Client: What is the target?

Consultant: It is a transcriptional regulator from Alphaproteobacteria, possibly just one domain of it.

Client: Here are the sequences.

Target: MTTVSTICDTLGRRAIADRVGVGLTTVSNAATSNCFPAKWYILIKAMCDEEGIECPMYLFSFVASSPVNRQQCEAVPSSEDAA

Starting 79-residue minibinder: SNVEIVNVNFGKSRSYMREAAEDLLLSIKYADAKMLIVYVVTDSRKLFYEFRRRVESRTSKPIIFIFTKKSLAELLASQ

Structure prediction before any mutation:
């Protein structure tokens, strides 16, 4: 199952931080909340494509001023709580 | 799967609504999904329809827009 954490483990948190122009703490916070900022989508998607892994859009928060949002990226199409 | 779920939240802010629309439109260009289901969390029905109009007018990708005042997580918890 693809999560922000599995993407971070595969791509490398420093590589992500460097690509999107933020500190490692900001990347770690996204992994903890399972939610990437929407503005990272293009960059993270490109990195995922390079590595041949999925990059689900529901892992990204389209909230303009909040790069990490606690609950929005846990969209669960068919699961109650287990996702 | 050819369908992806997207979460959008701009509350009552027109500026957040515009920014979310631009971010979504840009992301759509790179998304592999053939169709999106977009959950729009907002307190304003007016802003929901403005958001939908802005996005629909600038992409041909099929999108289902769902208006809600509760986040998807809150909706799932409330069952």
């Amino acid at each position: 199952m693809t999560t922000v954490s599995t993407i971070c483990d595969t791509l490398g948190r420093r590589a992500i931080a460097d690509r999107v122009g933020v500190g490692l703490t900001t990347v770690s916070n996204a992994a903890t909340s399972n939610c990437f900022p929407a503005k990272w989508y293009i960059l993270i998607k490109a990195m995922c494509d390079e590595e041949g892994i999925e990059c689900p859009m529901y892992l990204f928060s389209f909230v303009a001023s909040s790069p990490v949002n606690r609950q929005q990226c846990e969209a669960v199409p068919s699961s109650e709580d287990a996702a | 799967s050819n369908v992806e779920i997207v979460n959008v939240n701009f509350g009552k802010s027109r500026s957040y609504m515009r920014e979310a629309a631009e971010d979504l439109l840009l992301s759509i260009k790179y998304a592999d999904a053939k169709m999106l289901i977009v959950y729009v969390v907002t307190d304003s029905r007016k802003l929901f329809y403005e958001f939908r109009r802005r996005v629909e007018s600038r992409t041909s990708k099929p999108i289902i827009f769902i208006f809600t005042k509760k986040s998807l997580a809150e909706l799932l918890a409330s069952q």

Where does the binder sit?

Consultant: On the target's helical residues Ala38, Lys39, Tyr41, Ile42 and Lys45, and along the stretch from Met57 through Phe62 and beyond. The binder's first strand pairs with the backbone of target Tyr58 and Phe62, while its first helix lies across Phe62 and the helical patch. All structures and outcomes here are computed, with no experimental check. Each mutant is compared with the reference, the best design so far.

Client: What does Y39H+V41I do?

Consultant: It is predicted to bind more tightly and becomes the reference. On the binder's second strand, Tyr39 and Val41 have no steady target contact; His39 just grazes target Val76, and Ile41 grazes Gln72. Binder Asn9 also comes to rest against target Asn69. Such light contacts hardly explain the gain.

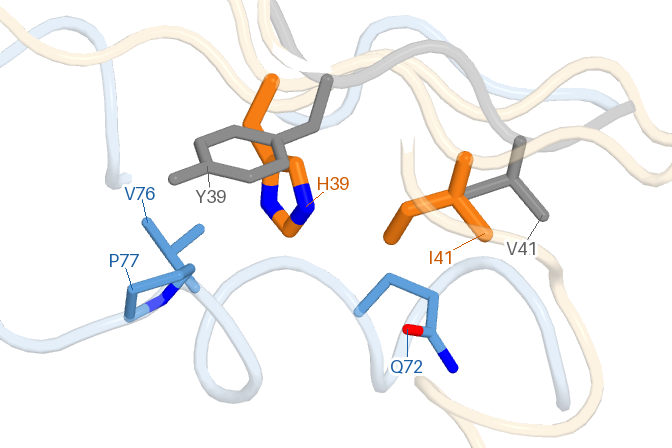
V41I and Y39H near target Gln72, Val76 and Pro77, with old side chains gray, new ones orange and target residues blue. In every panel, a dashed line is a polar contact in that particular model; the text counts only contacts that most of the models share.

Client: And N9Q+Y16E+A20V?

Consultant: This is expected to be a stronger binder, so all three swaps carry forward. In the binder's first helix, Ala20 hardly reaches target Phe62, whereas Val20 packs against Phe62, Val63 and Ala64, plausibly filling a hydrophobic gap. Glu16 leans on target Ala64 as Tyr16 does, and binder Glu19 gains hydrogen bonds to Ser65. On the strand, Gln9 keeps only Asn9's backbone pairing with Phe62. No swap can be credited alone.

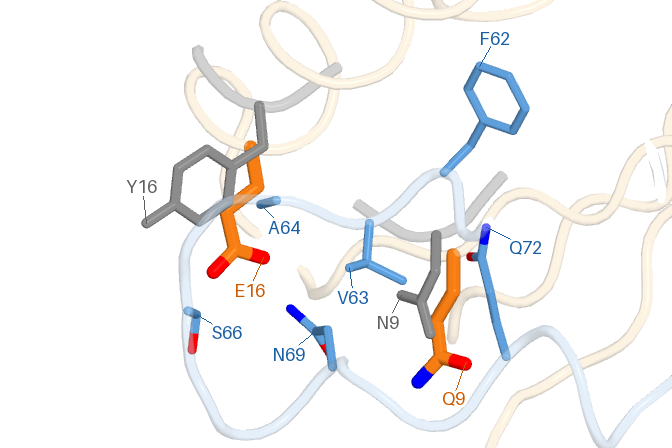
N9Q and Y16E near target Phe62, Val63, Ala64 and Asn69.

Client: How does V6T+V8A+E19Q fare?

Consultant: It is far less likely to bind, by the model, and has no reliable pose. In the reference, strand residues Val6 and Val8 cover target Phe62, and Glu19 forms a salt bridge with target Lys39. Adding a hydroxyl, trimming a hydrophobic side chain and removing that charge could each hurt.

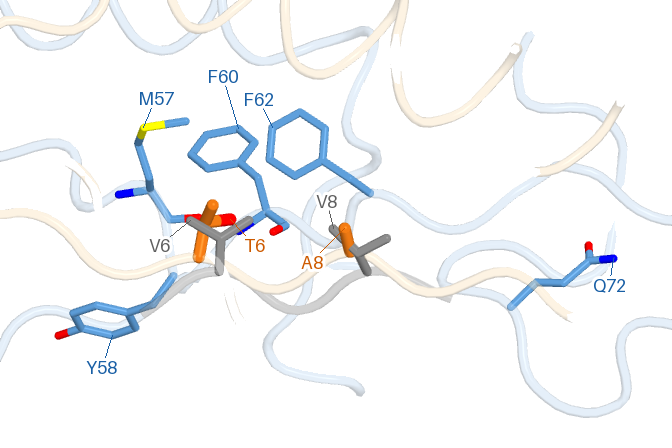
V6T and V8A near target Met57, Phe60 and Phe62.

Client: What about V20A+L24R?

Consultant: Predicted binding is much weaker, with no trustworthy placement. Both helix positions normally press on target Phe62. Alanine gives up valine's reach, and arginine probably brings a charge into a nonpolar cluster.

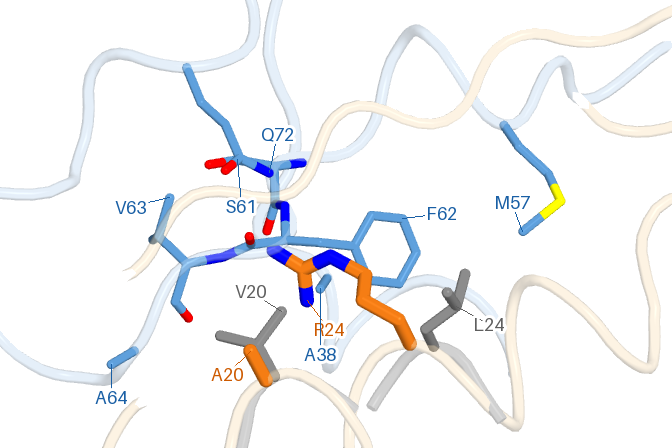
V20A and L24R overlaid on the earlier pose, near target Met57, Phe62 and Val63.

Client: And I5R+E19S?

Consultant: Expect a weaker binder. Ile5 pairs its backbone with target Tyr58, but Arg5 only brushes Met57 and Tyr58. Ser19 loses Glu19's hold on target Lys39, Ala64 and Ser65, presumably because it is short and uncharged.

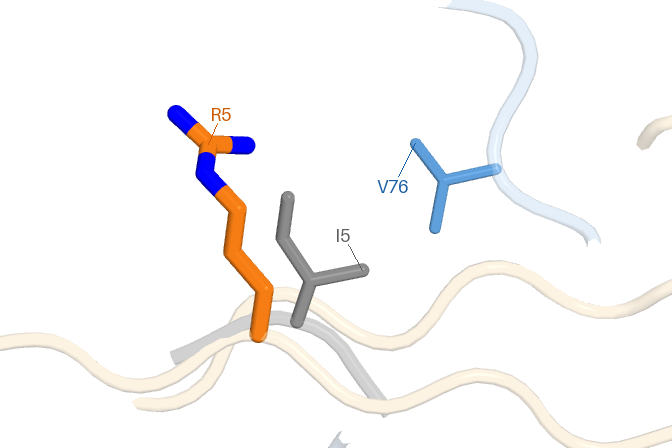
I5R near target Val76.

Client: What happens with V6L+L24G?

Consultant: The model makes binding far less likely and cannot place the binder confidently. Leucine may crowd the spot where Val6 meets target Met57 and Phe62. Glycine removes the Leu24 side chain from Phe62 and tends to destabilize helices.

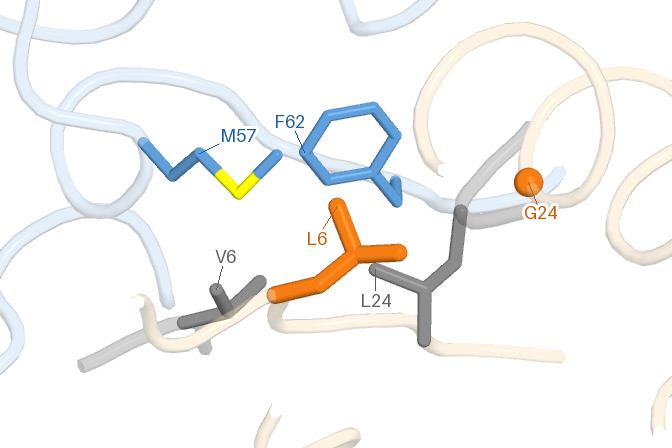
V6L and L24G near target Met57 and Phe62.

Client: How about I5V+N7G+Y30H?

Consultant: It is predicted to bind much more weakly, and its pose is uncertain. In the reference, Ile5 and Asn7 pair with the target backbone, while Tyr30 rests on target Ile42. Glycine may make the strand too flexible, and histidine offers less hydrophobic surface.

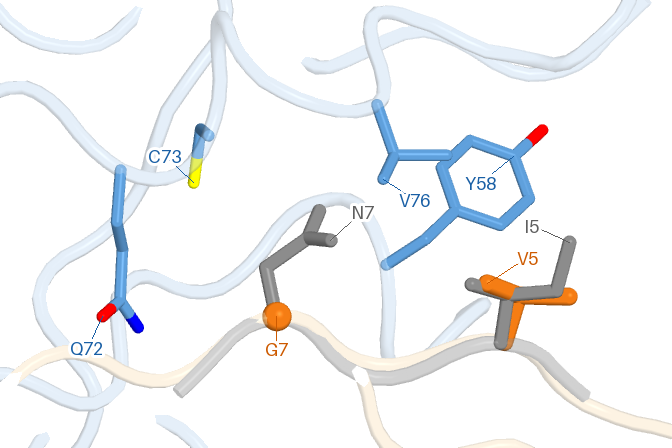
I5V and N7G overlaid on the earlier pose, near target Tyr58, Gln72 and Val76.

Client: And V8A+V20I+L24V?

Consultant: A much weaker binder is expected, with no dependable pose. All three original side chains touch target Phe62. The replacements are still nonpolar, which suggests that shape matters here as well as hydrophobicity.

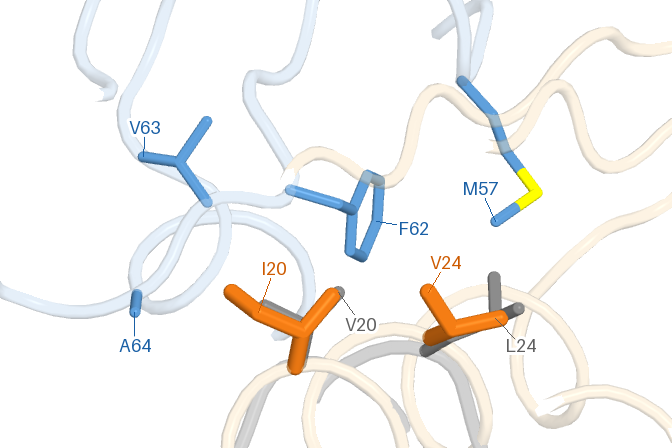
V20I and L24V overlaid on the earlier pose, near target Met57, Phe62 and Ala64.

Client: What does V6A+S27A give?

Consultant: This mutant is more likely to bind, by the model, and is the new reference. Ala6 keeps valine's contacts with target Met57 and Phe62, and helix residue Ala27 keeps serine's with Tyr41 and Phe62. Binder Asp23 gains packing against target Ala38. Perhaps small nonpolar groups let strand and helix settle closer, though the two effects cannot be separated.

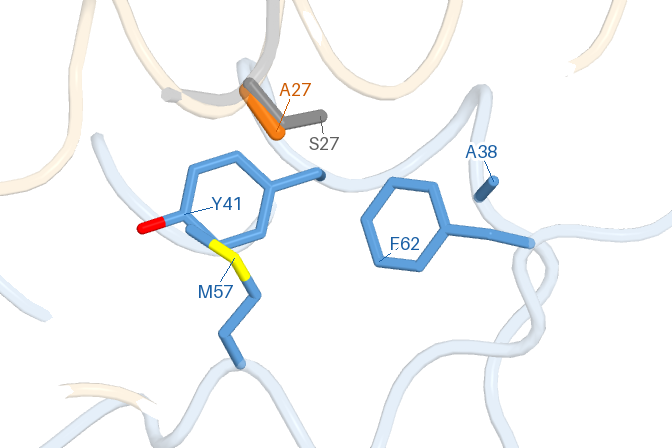
S27A near target Ala38, Tyr41, Met57 and Phe62.

Client: And N7T+E19D+L24T?

Consultant: It is predicted to bind more weakly. Thr7 loses Asn7's backbone bond to target Phe62, and Thr24 scarcely reaches that residue. Asp19 keeps Glu19's charge but no steady contact, suggesting that length matters. Binder Ala6 also slips off target Met57, and Asp23 stops packing against Lys39 and Phe62.

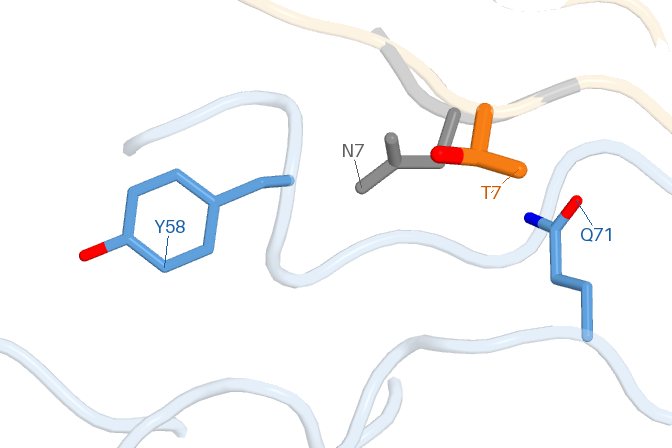
N7T near target Tyr58 and Gln71.

Client: What about V8A+A27E?

Consultant: Binding becomes far less likely in the model, which finds no convincing pose. Ala8 shortens a side chain that covers target Phe62. Glutamate would put a bulky charge where Ala27 fits against target Tyr41 and Phe62.

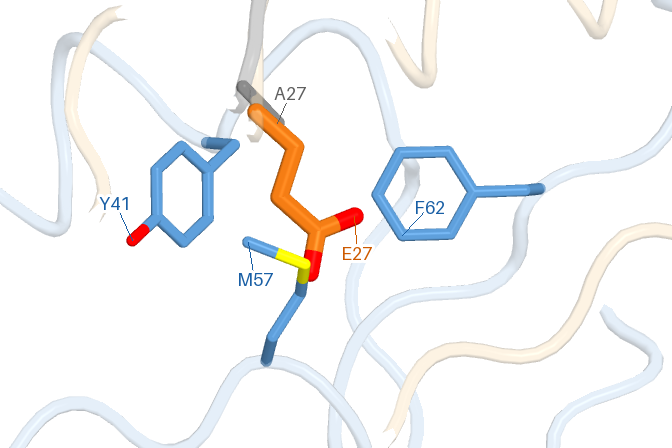
A27E overlaid on the earlier pose, near target Tyr41, Met57 and Phe62.

Client: How does I5Y+A6M+V8L do?

Consultant: It is expected to be a far weaker binder. Leu8 still touches target Phe62, but Met6 keeps only Met57. Tyr5 and Asn7 lose their backbone bonds to target Tyr58 and Phe62, so the added bulk seems to pry the strands apart.

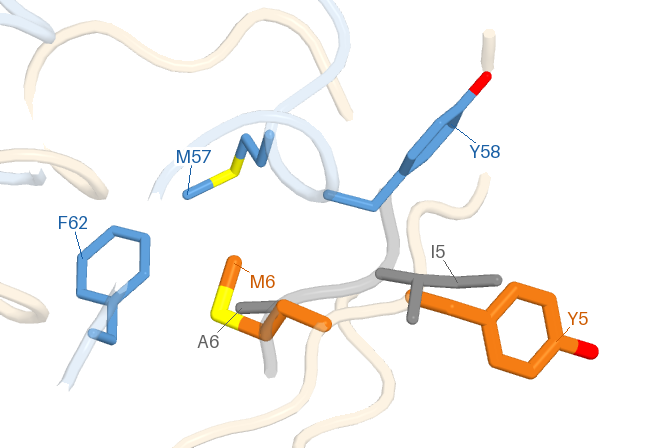
A6M and I5Y near target Met57, Tyr58 and Phe62.

Client: And N7I+V20M?

Consultant: Predicted binding is much weaker. Ile7 retains the backbone pairing and adds target Gln72, while Met20 touches the same residues as Val20. Despite further new contacts elsewhere, binder Glu19 loses target Ala64 and the Ser65 backbone, and Glu16 loses a hydrogen bond to Asn69 present in this reference. Methionine may displace the helix, but the contacts hardly explain so large a drop.

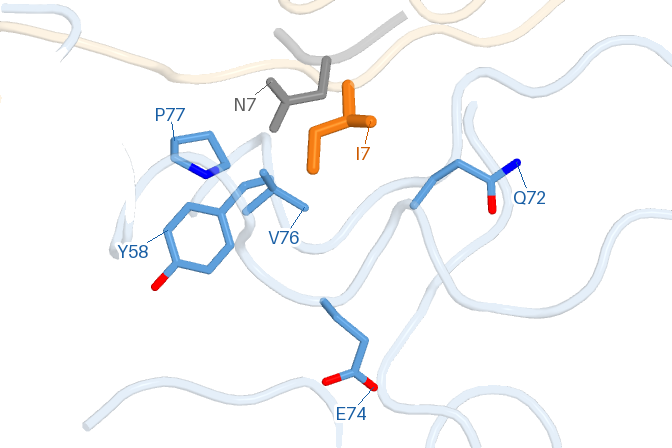
N7I near target Tyr58, Gln72 and Val76.

Client: What comes of E16Q+A27P?

Consultant: By the model, it is much less likely to bind. Gln16 stays on target Ala64 but lacks the bond to Asn69. Pro27 keeps alanine's partners, yet binder Asp23 no longer packs against target Ala38, Lys39 and Phe62. Proline cannot donate a helical hydrogen bond, so it probably distorts that turn.

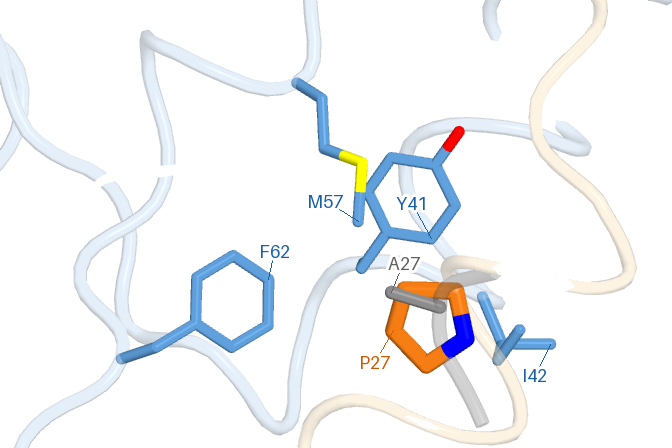
A27P near target Tyr41, Ile42 and Phe62, with the old binder overlaid on the new pose.

Client: And N7S+E16R+Y30F?

Consultant: Expect a much weaker binder. Ser7 loses the backbone bond to target Phe62, and Arg16 keeps Ala64 but loses Asn69. Phe30 rests on target Ile42 just as tyrosine does. Binder Gln9 gains target Val63, while Asp23 loses its packing against Lys39. The loosened strand is one plausible cause.

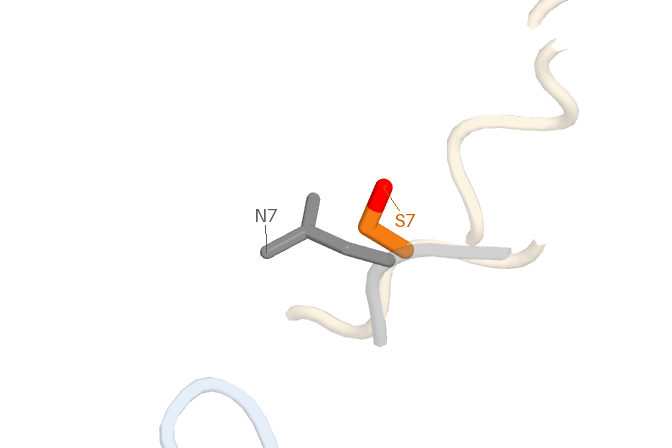
N7S with the old binder overlaid on the new pose and no target residue close enough to draw.

Client: What about E4K+I5R+E19D?

Consultant: This one is predicted to bind far more weakly. On the strand, Lys4 still touches target Met57 but lacks Glu4's hydrogen bond to its backbone. Arg5 keeps the Tyr58 pairing and adds target Val76, so arginine need not break that pairing. Asp19 again makes no steady contact, and Asp23 stops packing against target Lys39.

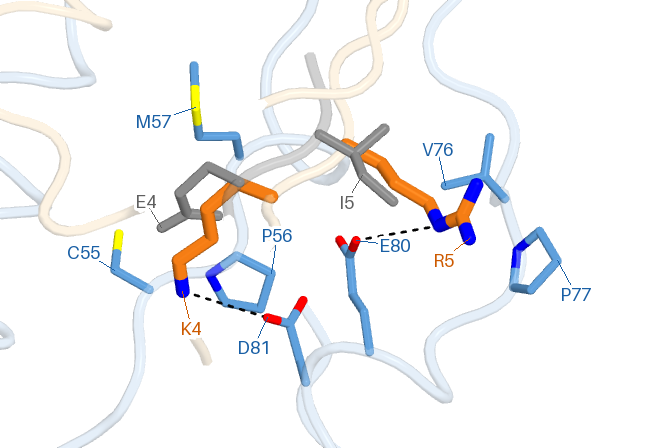
I5R and E4K near target Pro56, Met57 and Val76.

Client: And V8E+L36A?

Consultant: It is far less likely to bind, with no credible pose from the model. Glutamate would bury a charge where Val8 meets target Phe62. Alanine trims second-strand Leu36, which normally rests on target Met57.

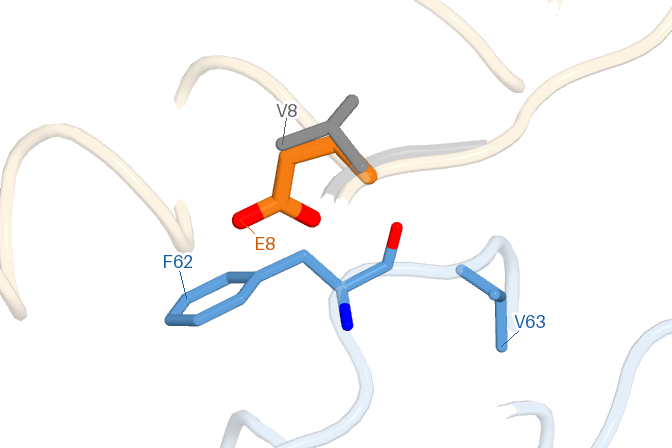
V8E overlaid on the earlier pose, near target Phe62 and Val63.

Client: How does Q9N+K12D compare?

Consultant: It is predicted to bind about as tightly, so the reference stays. Asn9 keeps the backbone bond to target Phe62 and adds a hydrogen bond to Gln72. Loop position 12 has no steady target contact with either charge. Binder Glu16 loses target Asn69 and Asp23 loses Ala38, so those contacts may be dispensable.

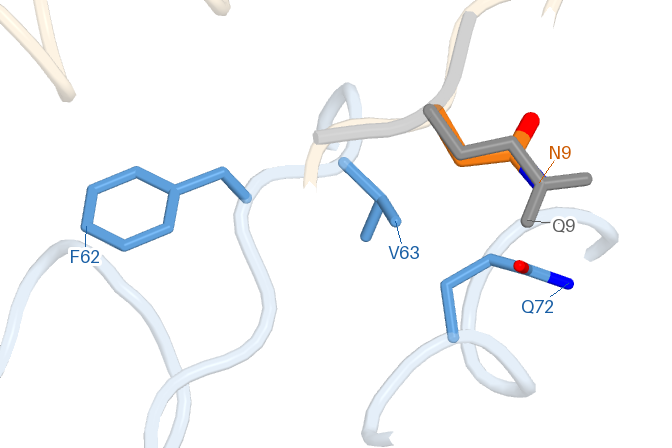
Q9N near target Phe62, Val63 and Gln72.

Client: And D23F+Y30F?

Consultant: A weaker binder is expected. Phe23 still packs against target Ala38 and Phe62, but it gives up Asp23's salt bridge to Lys39, and binder Glu19 loses its own bridge too. Phe30 keeps target Ile42, so the lost charge pairing is the likelier cause.

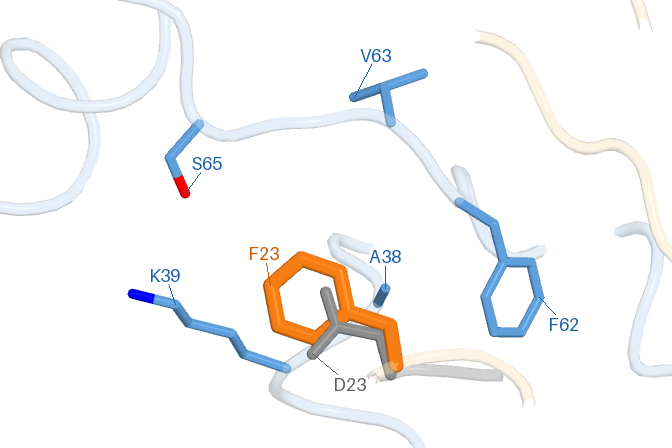
D23F near target Ala38, Lys39 and Phe62.

Client: Which design comes out best overall?

Consultant: The one carrying V6A+N9Q+Y16E+A20V+S27A+Y39H+V41I. It is predicted to bind far more tightly than the start, with a confidently modelled interface.

Final sequence: SNVEIANVQFGKSRSEMREVAEDLLLAIKYADAKMLIVHVITDSRKLFYEFRRRVESRTSKPIIFIFTKKSLAELLASQ

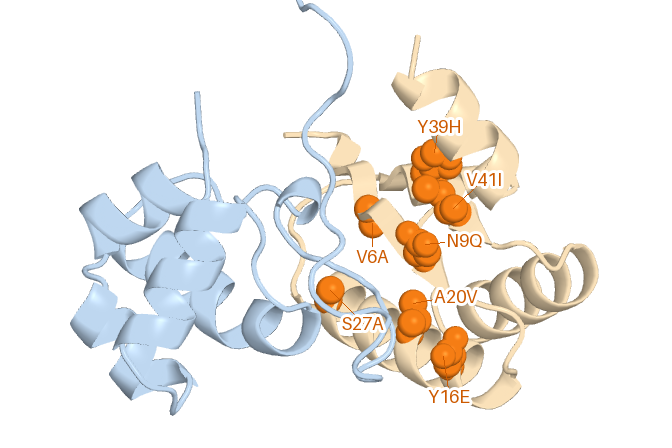
The final complex, with the target pale blue, the binder pale orange and side chains that differ from the start as orange spheres.

Client: So what does this target want from a binder?

Consultant: The predictions favor a snug nonpolar pocket around target Phe62, built from binder Val8, Val20 and Leu24, with small alanines at 6 and 27. They also favor a strand whose positions 5, 7 and 9 pair with the backbone of target Tyr58 and Phe62. Ile5 and Asn7 suit it, and position 9 seems to accept glutamine or asparagine.

Around that center, the preferred design offers target Lys39 two acids, the long Glu19 and Asp23. Glu4 and Leu36 hold target Met57, Glu16 leans on Ala64, Leu26 and Tyr30 cover Ile42, and Asp32 pairs with Lys45, although it lies near the like-charged Asp49.

Because the swaps come in groups, individual preferences remain inferences. Still, the predictions argue against charges or resized side chains in the Phe62 pocket, extra bulk along the pairing strand, glycine or proline in the contacting strand and helix, and shortening or removing the acids that face target Lys39.